Side-chain chemistry in a nanobody against a Neisseria adhesin-like domain

The target is a surface-adhesin protein E-like domain-containing protein from Neisseria animalis, and the sequence used may represent a single domain of it. The site is made mostly of strands and loops, with charged and polar side chains among a few nonpolar ones. The binder is a nanobody (VHH) of 126 residues. All the structures here are models, and every gain, loss or unchanged result is an estimate from computation, with no measurement behind it.

Target sequence: MLSGKPAAPRGDWIQATDGTYVKKSSVYLLKNGRRTAQLMKVYGHSKMYDNNGATYRYAVFETEFDCLSWNRQRKLDATALSAPEYTAENIVGKLPFSKEWDSYREGSIGDYQWRAVCRL

Starting nanobody: QVQLQESGGGLVQAGGSLRLSCAASGSTDNINIWGWYRQAPGKEREFVAGISSRGYTGYADSVKGRFTISRDNAKNTVYLQMNSLKPEDTAVYYCAVDKLVRYPSGTPVPILYDYWGQGTQVTVSS

Here is the predicted structure of the unmutated complex.
């Protein structure tokens, strides 16, 4: 099929910005204005996974947000997927990430992600 | 910041061969994957071949056995040897790297970021 575009995730995924989604049902409230959520990145092209030559086009991130501090978030996990459904057959492997807190500028992808999670 | 320059494209008859080169300059540390992609008119850009910093290689099914990716670390250059070319291989071929960089927002957390060349045309006549 020559349609070209990768499938958007279905169901309760909310688009935060182009190619970036938040799973609405995954948003979990923690203490002190913190929240966790699953985020998905949909890449505009396939990427090679560095340990075996397989390809992926999606990544799912478990992410924690500080909703009391503007645009602060950190990754808790990162998984490469060959299709948007989070299933064993679609998992390609783990992606590198850091659990350090990041701050994002207004208008950035991280800002849109923070707004999508913290305004729910 | 990485600059990528492709070369070696051109016109070739079906069954022929071409060798593409991609030279990287700038901040070439922490490159994770060197990749070749291609885009034919009206089609999405597709993965062709890749080689990781650890030496793993990957190929699209449509090119396995015909294309070979290799790397010259001393020259910061990757090559794509394309044999047994078919008209279906006609496309603009792009070099890309996937590199760990600090995100432009000034965050200390590194992310994987893609850098792209400008592309080189490969045309395979029947």
């Amino acid at each position: 099929m020559l349609s070209g575009k990768p499938a958007a995730p279905r169901g309760d995924w909310i688009q935060a910005t182009d190619g970036t989604y938040v799973k609405k049902s995954s948003v979990y409230l923690l203490k002190n204005g913190r929240r966790t959520a699953q985020l998905m990145k949909v890449y505009g092209h396939s990427k090679m996974y560095d340990n075996n030559g397989a390809t992926y086009r999606y990544a799912v991130f478990e992410t924690e947000f500080d909703c009391l501090s503007w645009n602060r978030q950190r990754k808790l996990d990162a998984t490469a997927l060959s299709a948007p459904e989070y299933t064993a057959e679609n998992i390609v492997g783990k992606l590198p990430f850091s659990k350090e807190w990041d701050s994002y500028r207004e208008g950035s992808i991280g800002d849109y992600q923070w707004r999508a999670v913290c305004r729910l | 910041q990485v600059q990528l320059q492709e070369s070696g494209g051109g016109l070739v008859q079906a069954g022929g061969s071409l060798r593409l080169s991609c030279a990287a300059s700038g901040s070439t540390d922490n490159i994770n994957i060197w990749g070749w992609y291609r885009q034919a008119p009206g089609k999405e850009r597709e993965f062709v071949a890749g080689i990781s910093s650890r030496g793993y290689t990957g190929y699209a099914d449509s090119v396995k056995g015909r294309f070979t990716i290799s790397r010259d670390n001393a020259k910061n250059t990757v090559y794509l040897q394309m044999n047994s070319l078919k008209p279906e291989d006609t496309a603009v071929y792009y070099c890309a790297v996937d590199k760990l960089v600090r995100y432009p927002s000034g965050t200390p957390v590194p992310i994987l970021y893609d850098y792209w060349g400008q592309g080189t045309q490969v045309t395979v006549s029947s």

Numbering is sequential along each chain and follows no antibody scheme. In the starting model, the binder's CDR1 and CDR2 lie against target Met48, Asp50 and Asn51. Its framework meets target His45, Met48, Thr55 and Arg57, while CDR3 reaches His45, Lys47, Pro96, Asp102 and Tyr104. Each candidate applies one or two mutations to the running best and is compared with it. Mutations always refer to the binder.

The first candidate, D98A, is predicted to be deleterious. Binder Asp98, in CDR3, forms a salt bridge with target Lys47. Alanine has neither the charge nor the reach to do this, and the model finds no reliable binding arrangement with it. The carboxylate probably helps to position the binder.

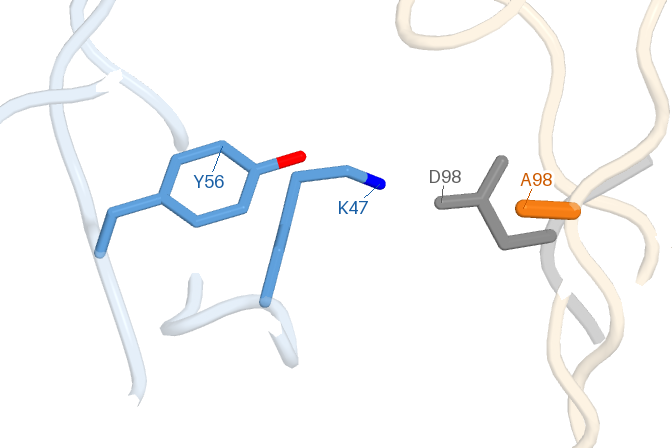
D98A is shown with target Lys47 and Tyr56, with the old side chain gray, the new one orange and target residues blue, as in all the close-ups. These views use one predicted model apiece and draw its polar contacts as dashes; the text counts only contacts that most of the models share.

Y56F is predicted to be neutral. Binder Tyr56, in CDR2, rests against target Asn51, and phenylalanine keeps that contact while also meeting target Asn52. The two side chains differ only by a hydroxyl, which appears to contribute little. The starting design remains the running best.

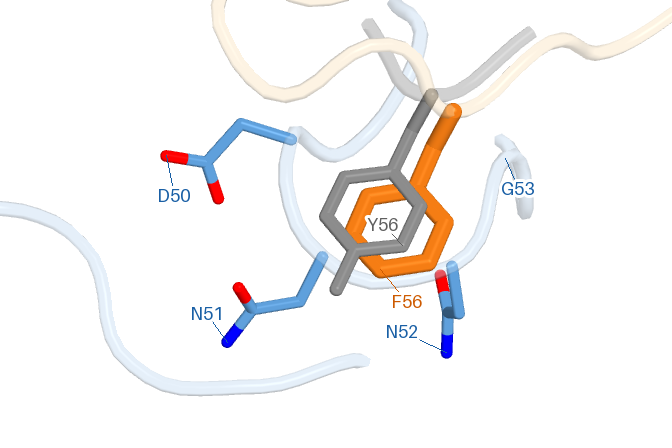
Y56F is shown beside target Asp50, Asn51, Asn52 and Gly53.

R54K together with Y103T ranks about level with the running best. In CDR2, Arg54 only grazes target Asn51, whereas lysine hydrogen-bonds to it and forms a salt bridge with target Asp50. In CDR3, Tyr103 lies against target Tyr104, while the smaller threonine just brushes target Ser98 and Glu100. The binder shifts, gaining hydrogen bonds from its Asn32 to target Asp50 and from its Ser105 to target Glu100, but its Leu112 leaves target Pro96. Gains and losses may cancel, though the two mutations cannot be judged separately. Neither is kept.

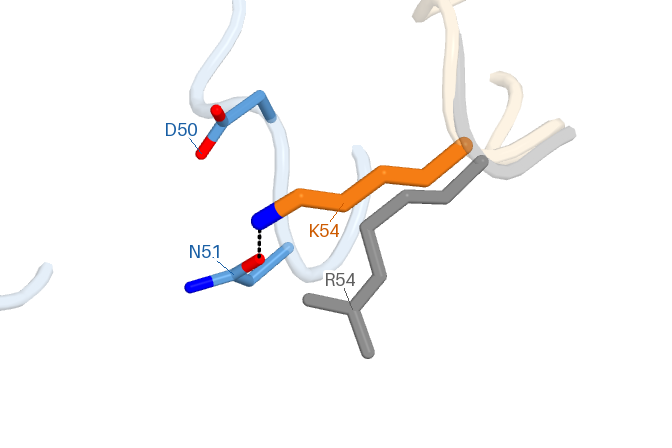
R54K is shown with target Asp50 and Asn51.

The predicted effect of G50I is strongly negative. Binder Gly50, in CDR2, makes only light contact with target Met48, and with isoleucine there the complex cannot be modelled with confidence. A nonpolar side chain might seem a good partner for methionine, but a glycine so near the target may leave no room for one.

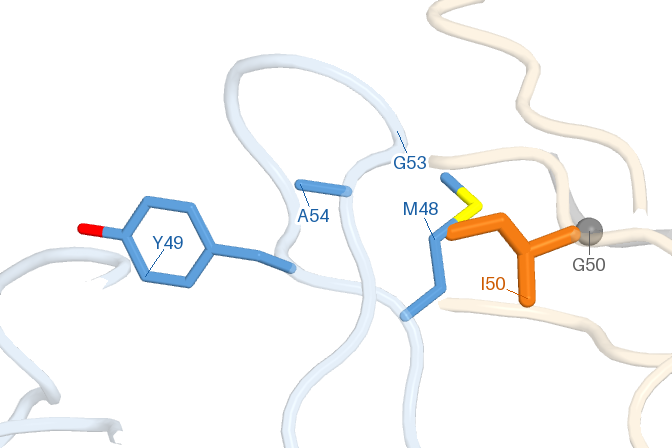
G50I is laid onto the earlier design's pose, with target Met48, Tyr49, Gly53 and Ala54.

L112D outperforms the running best in silico. Leu112, in CDR3, sits against target Pro96, while the aspartate has no consistent partner on the target. The binder settles into a different position, in which its Tyr103 lies along target Ser98 and Glu100 and hydrogen-bonds to target Asp102. The benefit may therefore be indirect, with the loss of one nonpolar contact letting another part of the loop fit better. L112D is carried forward.

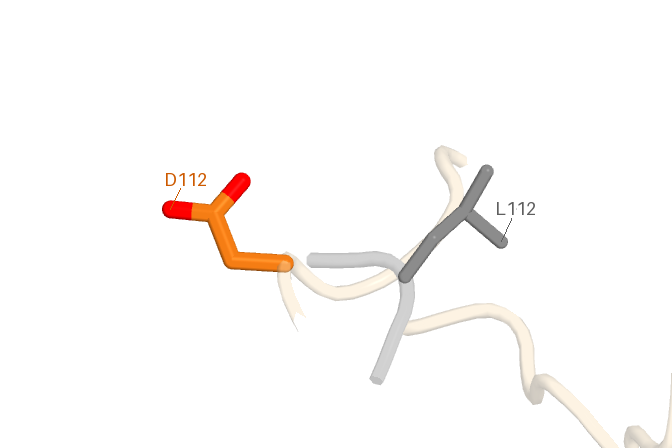
L112D is shown with the old binder laid onto the new pose, and no target residue is close enough to be drawn.

A candidate combining G50D and P104V ranks far worse. Binder Gly50 lightly touches target Met48, and binder Pro104, in CDR3, lightly touches target Glu100. With both replaced, no trustworthy pose emerges. Aspartate brings bulk and charge next to the methionine, and valine removes proline's constraint on the loop backbone. The isoleucine result casts suspicion on position 50, but either mutation could be responsible.

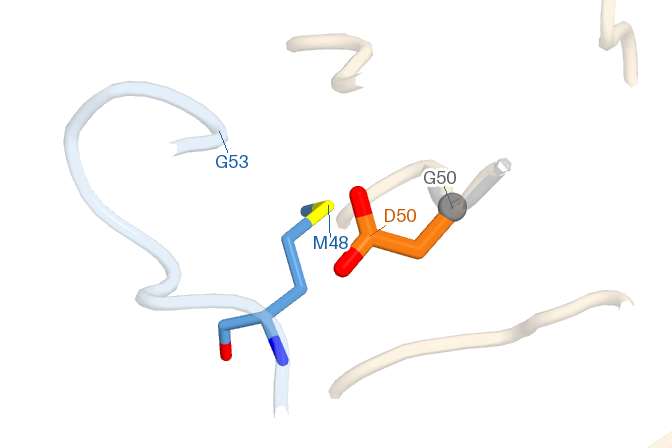
G50D is laid onto the earlier design's pose, next to target Met48 and Gly53.

G50Y is predicted to be strongly deleterious. Glycine's slight contact with target Met48 again gives way to a complex that the model cannot place with any certainty. Branched, acidic and aromatic replacements have now all appeared in much poorer candidates, so the simplest inference is a lack of space, whatever the chemistry.

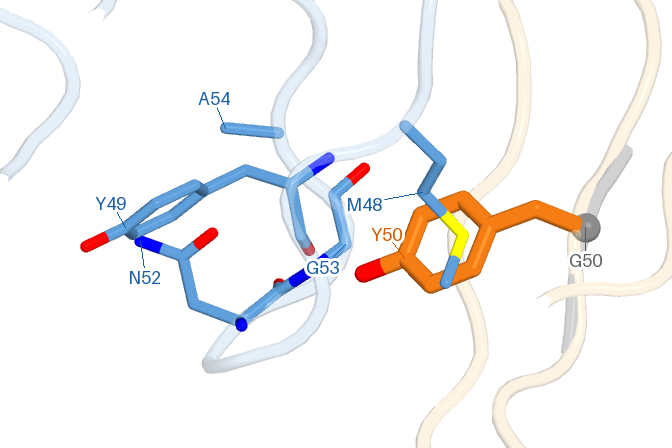
G50Y is laid onto the earlier design's pose, among target Met48, Tyr49, Asn52, Gly53 and Ala54.

With V109L, the candidate underperforms in silico. In the running best, Val109 of CDR3 rests on target Phe97, but leucine keeps no stable contact with the target. The binder moves, its Glu44 loses a salt bridge with target Arg57, and its Tyr103 loses contact with target Glu100 and the hydrogen bond to Asp102. Both side chains are nonpolar, so valine's compact shape is probably what suits this spot.

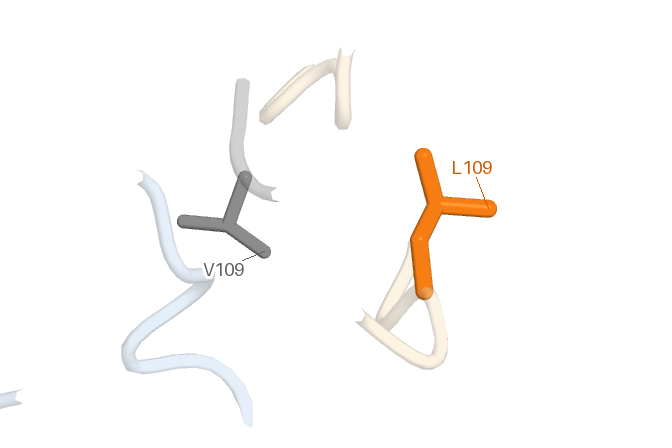
V109L is shown with the old binder laid onto the new pose, with no target residue near enough to be drawn.

For Y103E the predicted effect is negative. Binder Tyr103 spreads across target Ser98, Glu100 and Asp102, hydrogen-bonding to the last. Glutamate finds a salt bridge with target Lys75 and a hydrogen bond to target Tyr104, but it also brings its negative charge close to Asp102. As the pose changes, binder Ser105 trades its hydrogen bonds with target Glu100 for bonds with Asp102, and binder Ile33 leaves target Asp50. The new salt bridge apparently cannot make up for the repulsion and the missing ring.

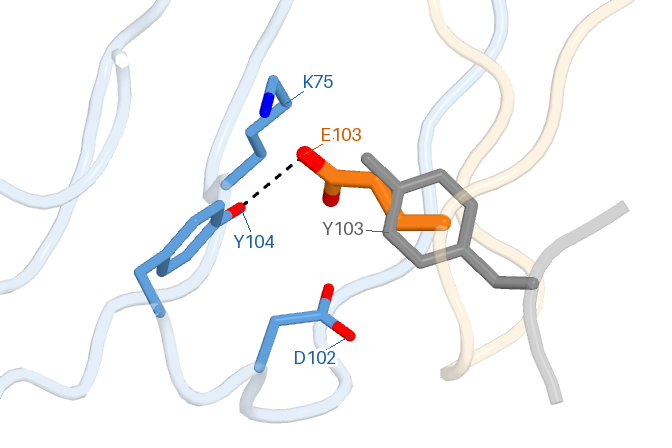
Y103E is shown with the old binder laid onto the new pose, near target Lys75, Asp102 and Tyr104.

D98K ranks far below the running best. Binder Asp98 is only in marginal contact with target Lys47 at this stage, yet with lysine in its place the model yields no dependable pose. Facing one positive charge with another is a likely cause. Removing the acid hurts and reversing its charge hurts more, which suggests that its charge matters even when the direct contact looks faint.

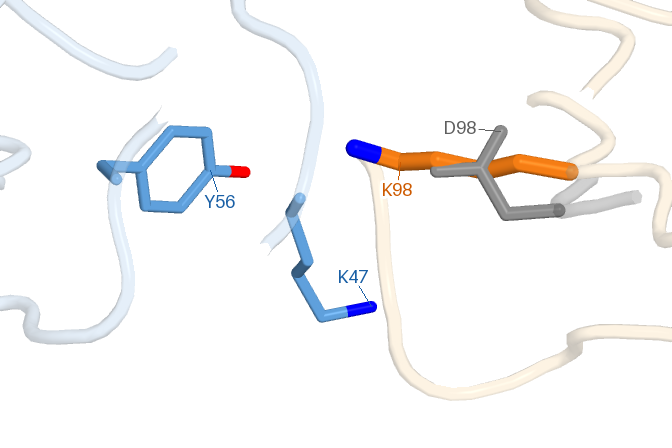
D98K is shown with target Lys47 and Tyr56.

The mutation N32A is predicted to be deleterious. Asn32, in CDR1, just reaches target Asp50, and so does alanine. Elsewhere, binder Asp112 gains a salt bridge with target Lys47 and binder Thr107 loses contact with target Ser98. These changes do not clearly explain the result, although alanine does give up an amide that can donate a hydrogen bond to Asp50.

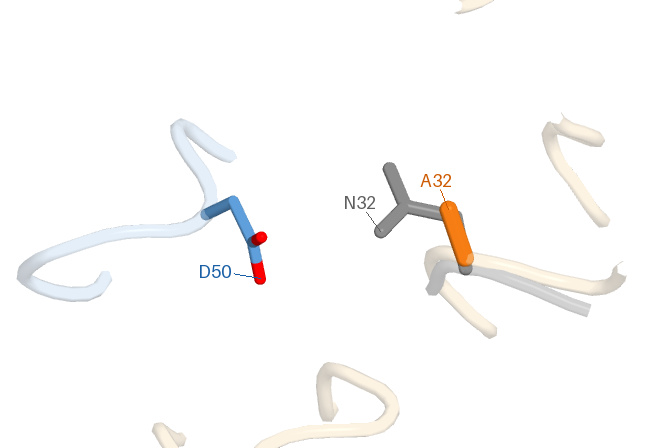
N32A is shown beside target Asp50.

D114L leaves the ranking essentially unchanged. Asp114, in CDR3, hydrogen-bonds to target His45 and forms a salt bridge with target Lys47, while leucine merely skims the lysine. In the framework, Arg45 comes to rest on target His45 as Tyr37 leaves it. The polar contacts look valuable but seem dispensable here, perhaps because exposed charges are nearly as well satisfied by water. The mutation is not kept.

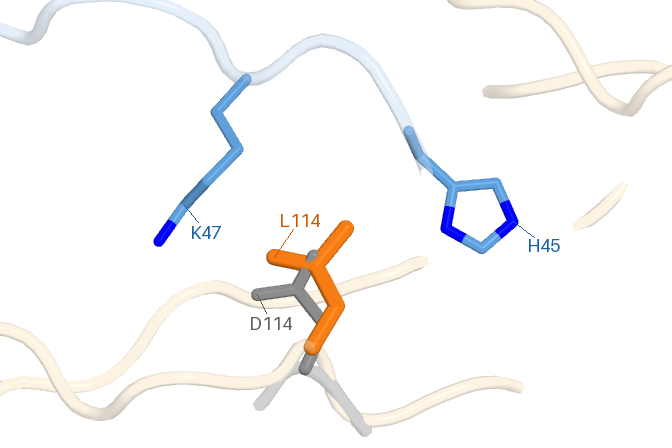
D114L is shown with target His45 and Lys47.

N32D underperforms the running best in silico. The light contact between binder Asn32 and target Asp50 becomes a close approach of two negative charges. Binder Tyr56 gains contact with Asp50, but binder Arg54 loses the hydrogen bond it makes to target Asn51 in the running best. Alanine and aspartate both lack asparagine's side-chain hydrogen-bond donor, which could account for both results, and aspartate probably adds repulsion.

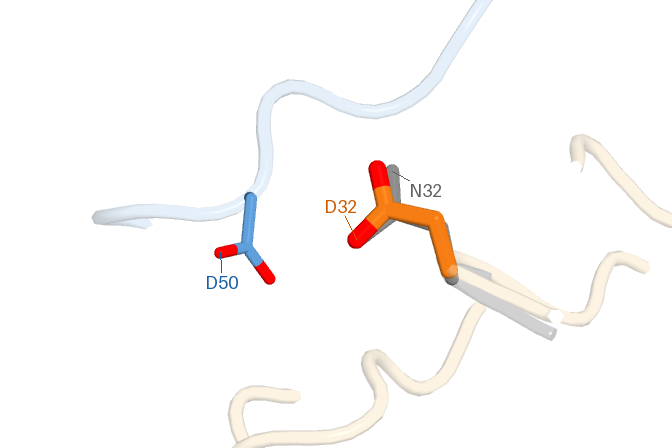
N32D is shown next to target Asp50.

The candidate with S52N ranks worse. Binder Ser52, in CDR2, fits against target Asp50, and asparagine hydrogen-bonds to both the side chain and the backbone of that residue. The contacts alone would suggest an improvement, so they do not explain the outcome. The larger amide may be awkward to accommodate.

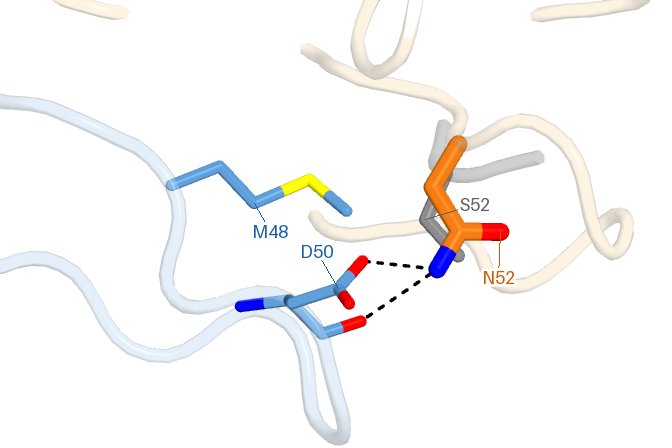
S52N is shown with target Met48 and Asp50.

S52R has a large negative predicted effect. Where serine sits against target Asp50, arginine leaves the model without a credible arrangement of the complex. Its charge complements the aspartate, but its long side chain probably does not fit. Across the two replacements at this position, the penalty grows with size.

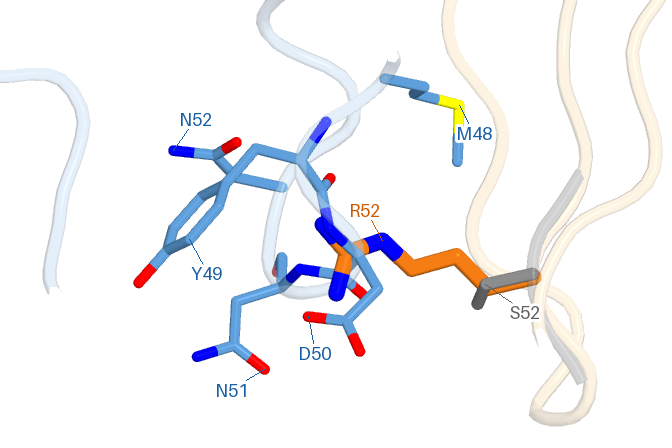
S52R is laid onto the earlier design's pose, with target Met48, Tyr49, Asp50, Asn51 and Asn52.

T107L is predicted to be deleterious. Thr107, in CDR3, lies against target Ser98, whereas leucine loses that contact and only brushes target Phe97. A small polar side chain seems better matched to this part of the target loop than a larger nonpolar one that finds little to cover.

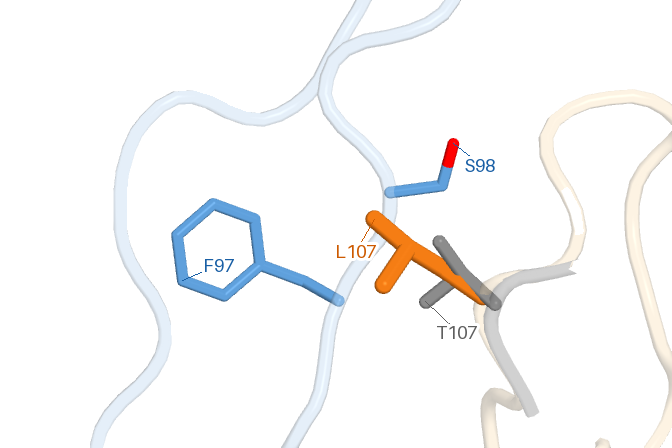
T107L is shown near target Phe97 and Ser98.

R54K paired with Y56A is predicted to be beneficial. Binder Arg54 hydrogen-bonds to target Asn51, and lysine keeps that bond while also lying against target Asp50 and forming a salt bridge with it. At position 56, the tyrosine ring on target Asn51 gives way to a methyl group against target Asn52. Binder Asn32 and Ser52 gain hydrogen bonds to the side chain and backbone of Asp50, respectively, and binder Val109 gains contact with target Ser98. Trimming the ring may let CDR2 close around the aspartate. Neither mutation is tested alone, however, and R54K with Y103T is neutral, so the credit belongs to the pair. Both are carried forward.

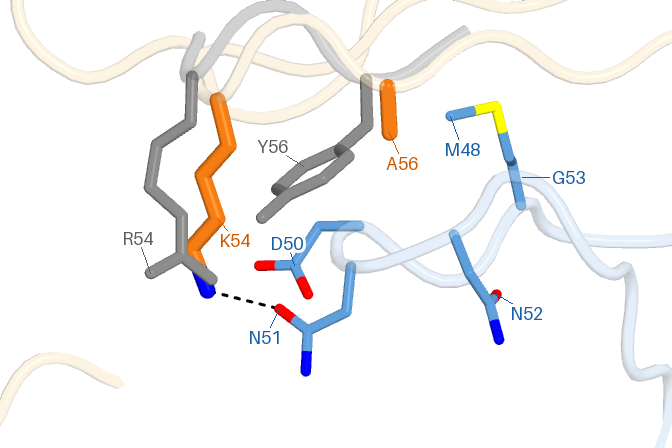
Y56A and R54K are shown with target Met48, Asp50, Asn51, Asn52 and Gly53.

P108L ranks better than the running best. At this CDR3 position, proline and leucine alike make only glancing contact with target Pro96, and the gain elsewhere is closer contact between binder Asp114 and target His45. That does little to explain the improvement, though releasing proline's backbone constraint may help the loop settle. P108L is kept.

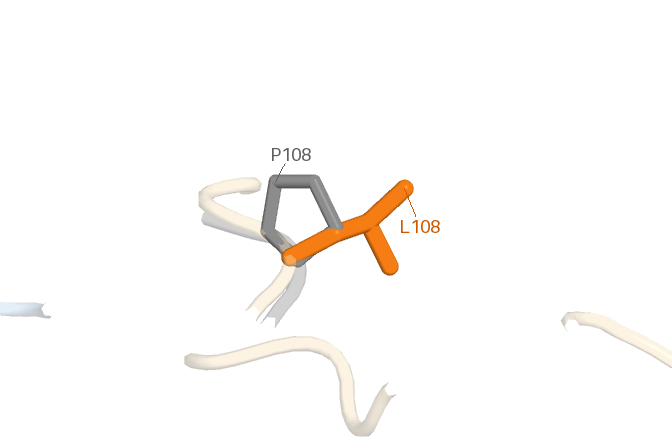
P108L is shown in close-up, with no target residue close enough to be drawn.

The overall best design carries R54K, Y56A, P108L and L112D. It ranks far better than the starting nanobody, and its interface is predicted with confidence. In this model, binder Asp112 has a partner, forming a salt bridge with target Lys41.

Final nanobody: QVQLQESGGGLVQAGGSLRLSCAASGSTDNINIWGWYRQAPGKEREFVAGISSKGATGYADSVKGRFTISRDNAKNTVYLQMNSLKPEDTAVYYCAVDKLVRYPSGTLVPIDYDYWGQGTQVTVSS

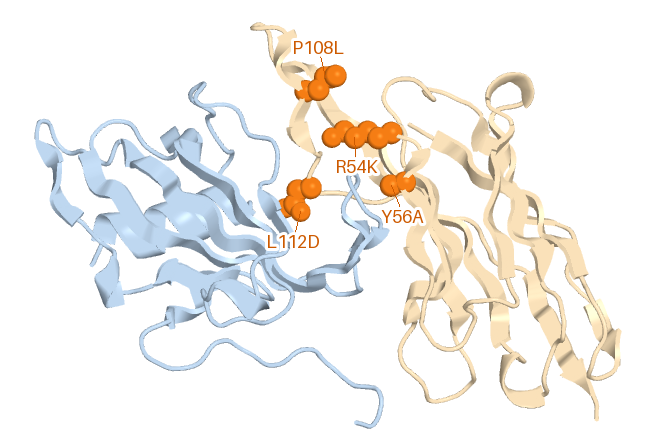
The whole final complex is shown with the target pale blue, the binder pale orange and the side chains that differ from the start as orange spheres.

Around target Asp50 and Asn51, the predictions favor well-fitted hydrogen-bond donors and a positive charge: binder Asn32, a small Ser52, and Lys54 accompanied by Ala56. Beside target Met48, they favor glycine at binder position 50. Opposite target Lys47 they favor an acid at position 98, while the acid at 114 appears replaceable. Binder Ile33, Tyr37, Glu44, Phe47 and Trp116 also support the modelled interface, covering target Met48 and His45 and pairing with Arg57, but no mutation tests them.

Along the target stretch from Pro96 to Asp102, the predictions favor tyrosine over glutamate at binder position 103, with a small polar Thr107 and a compact nonpolar Val109. Leu108 and Asp112 are preferred too, possibly for their effect on the loop's placement. They disfavor added bulk at binder positions 50, 52, 107 and 109, acids close to target Asp50 or Asp102, and a positive charge facing target Lys47.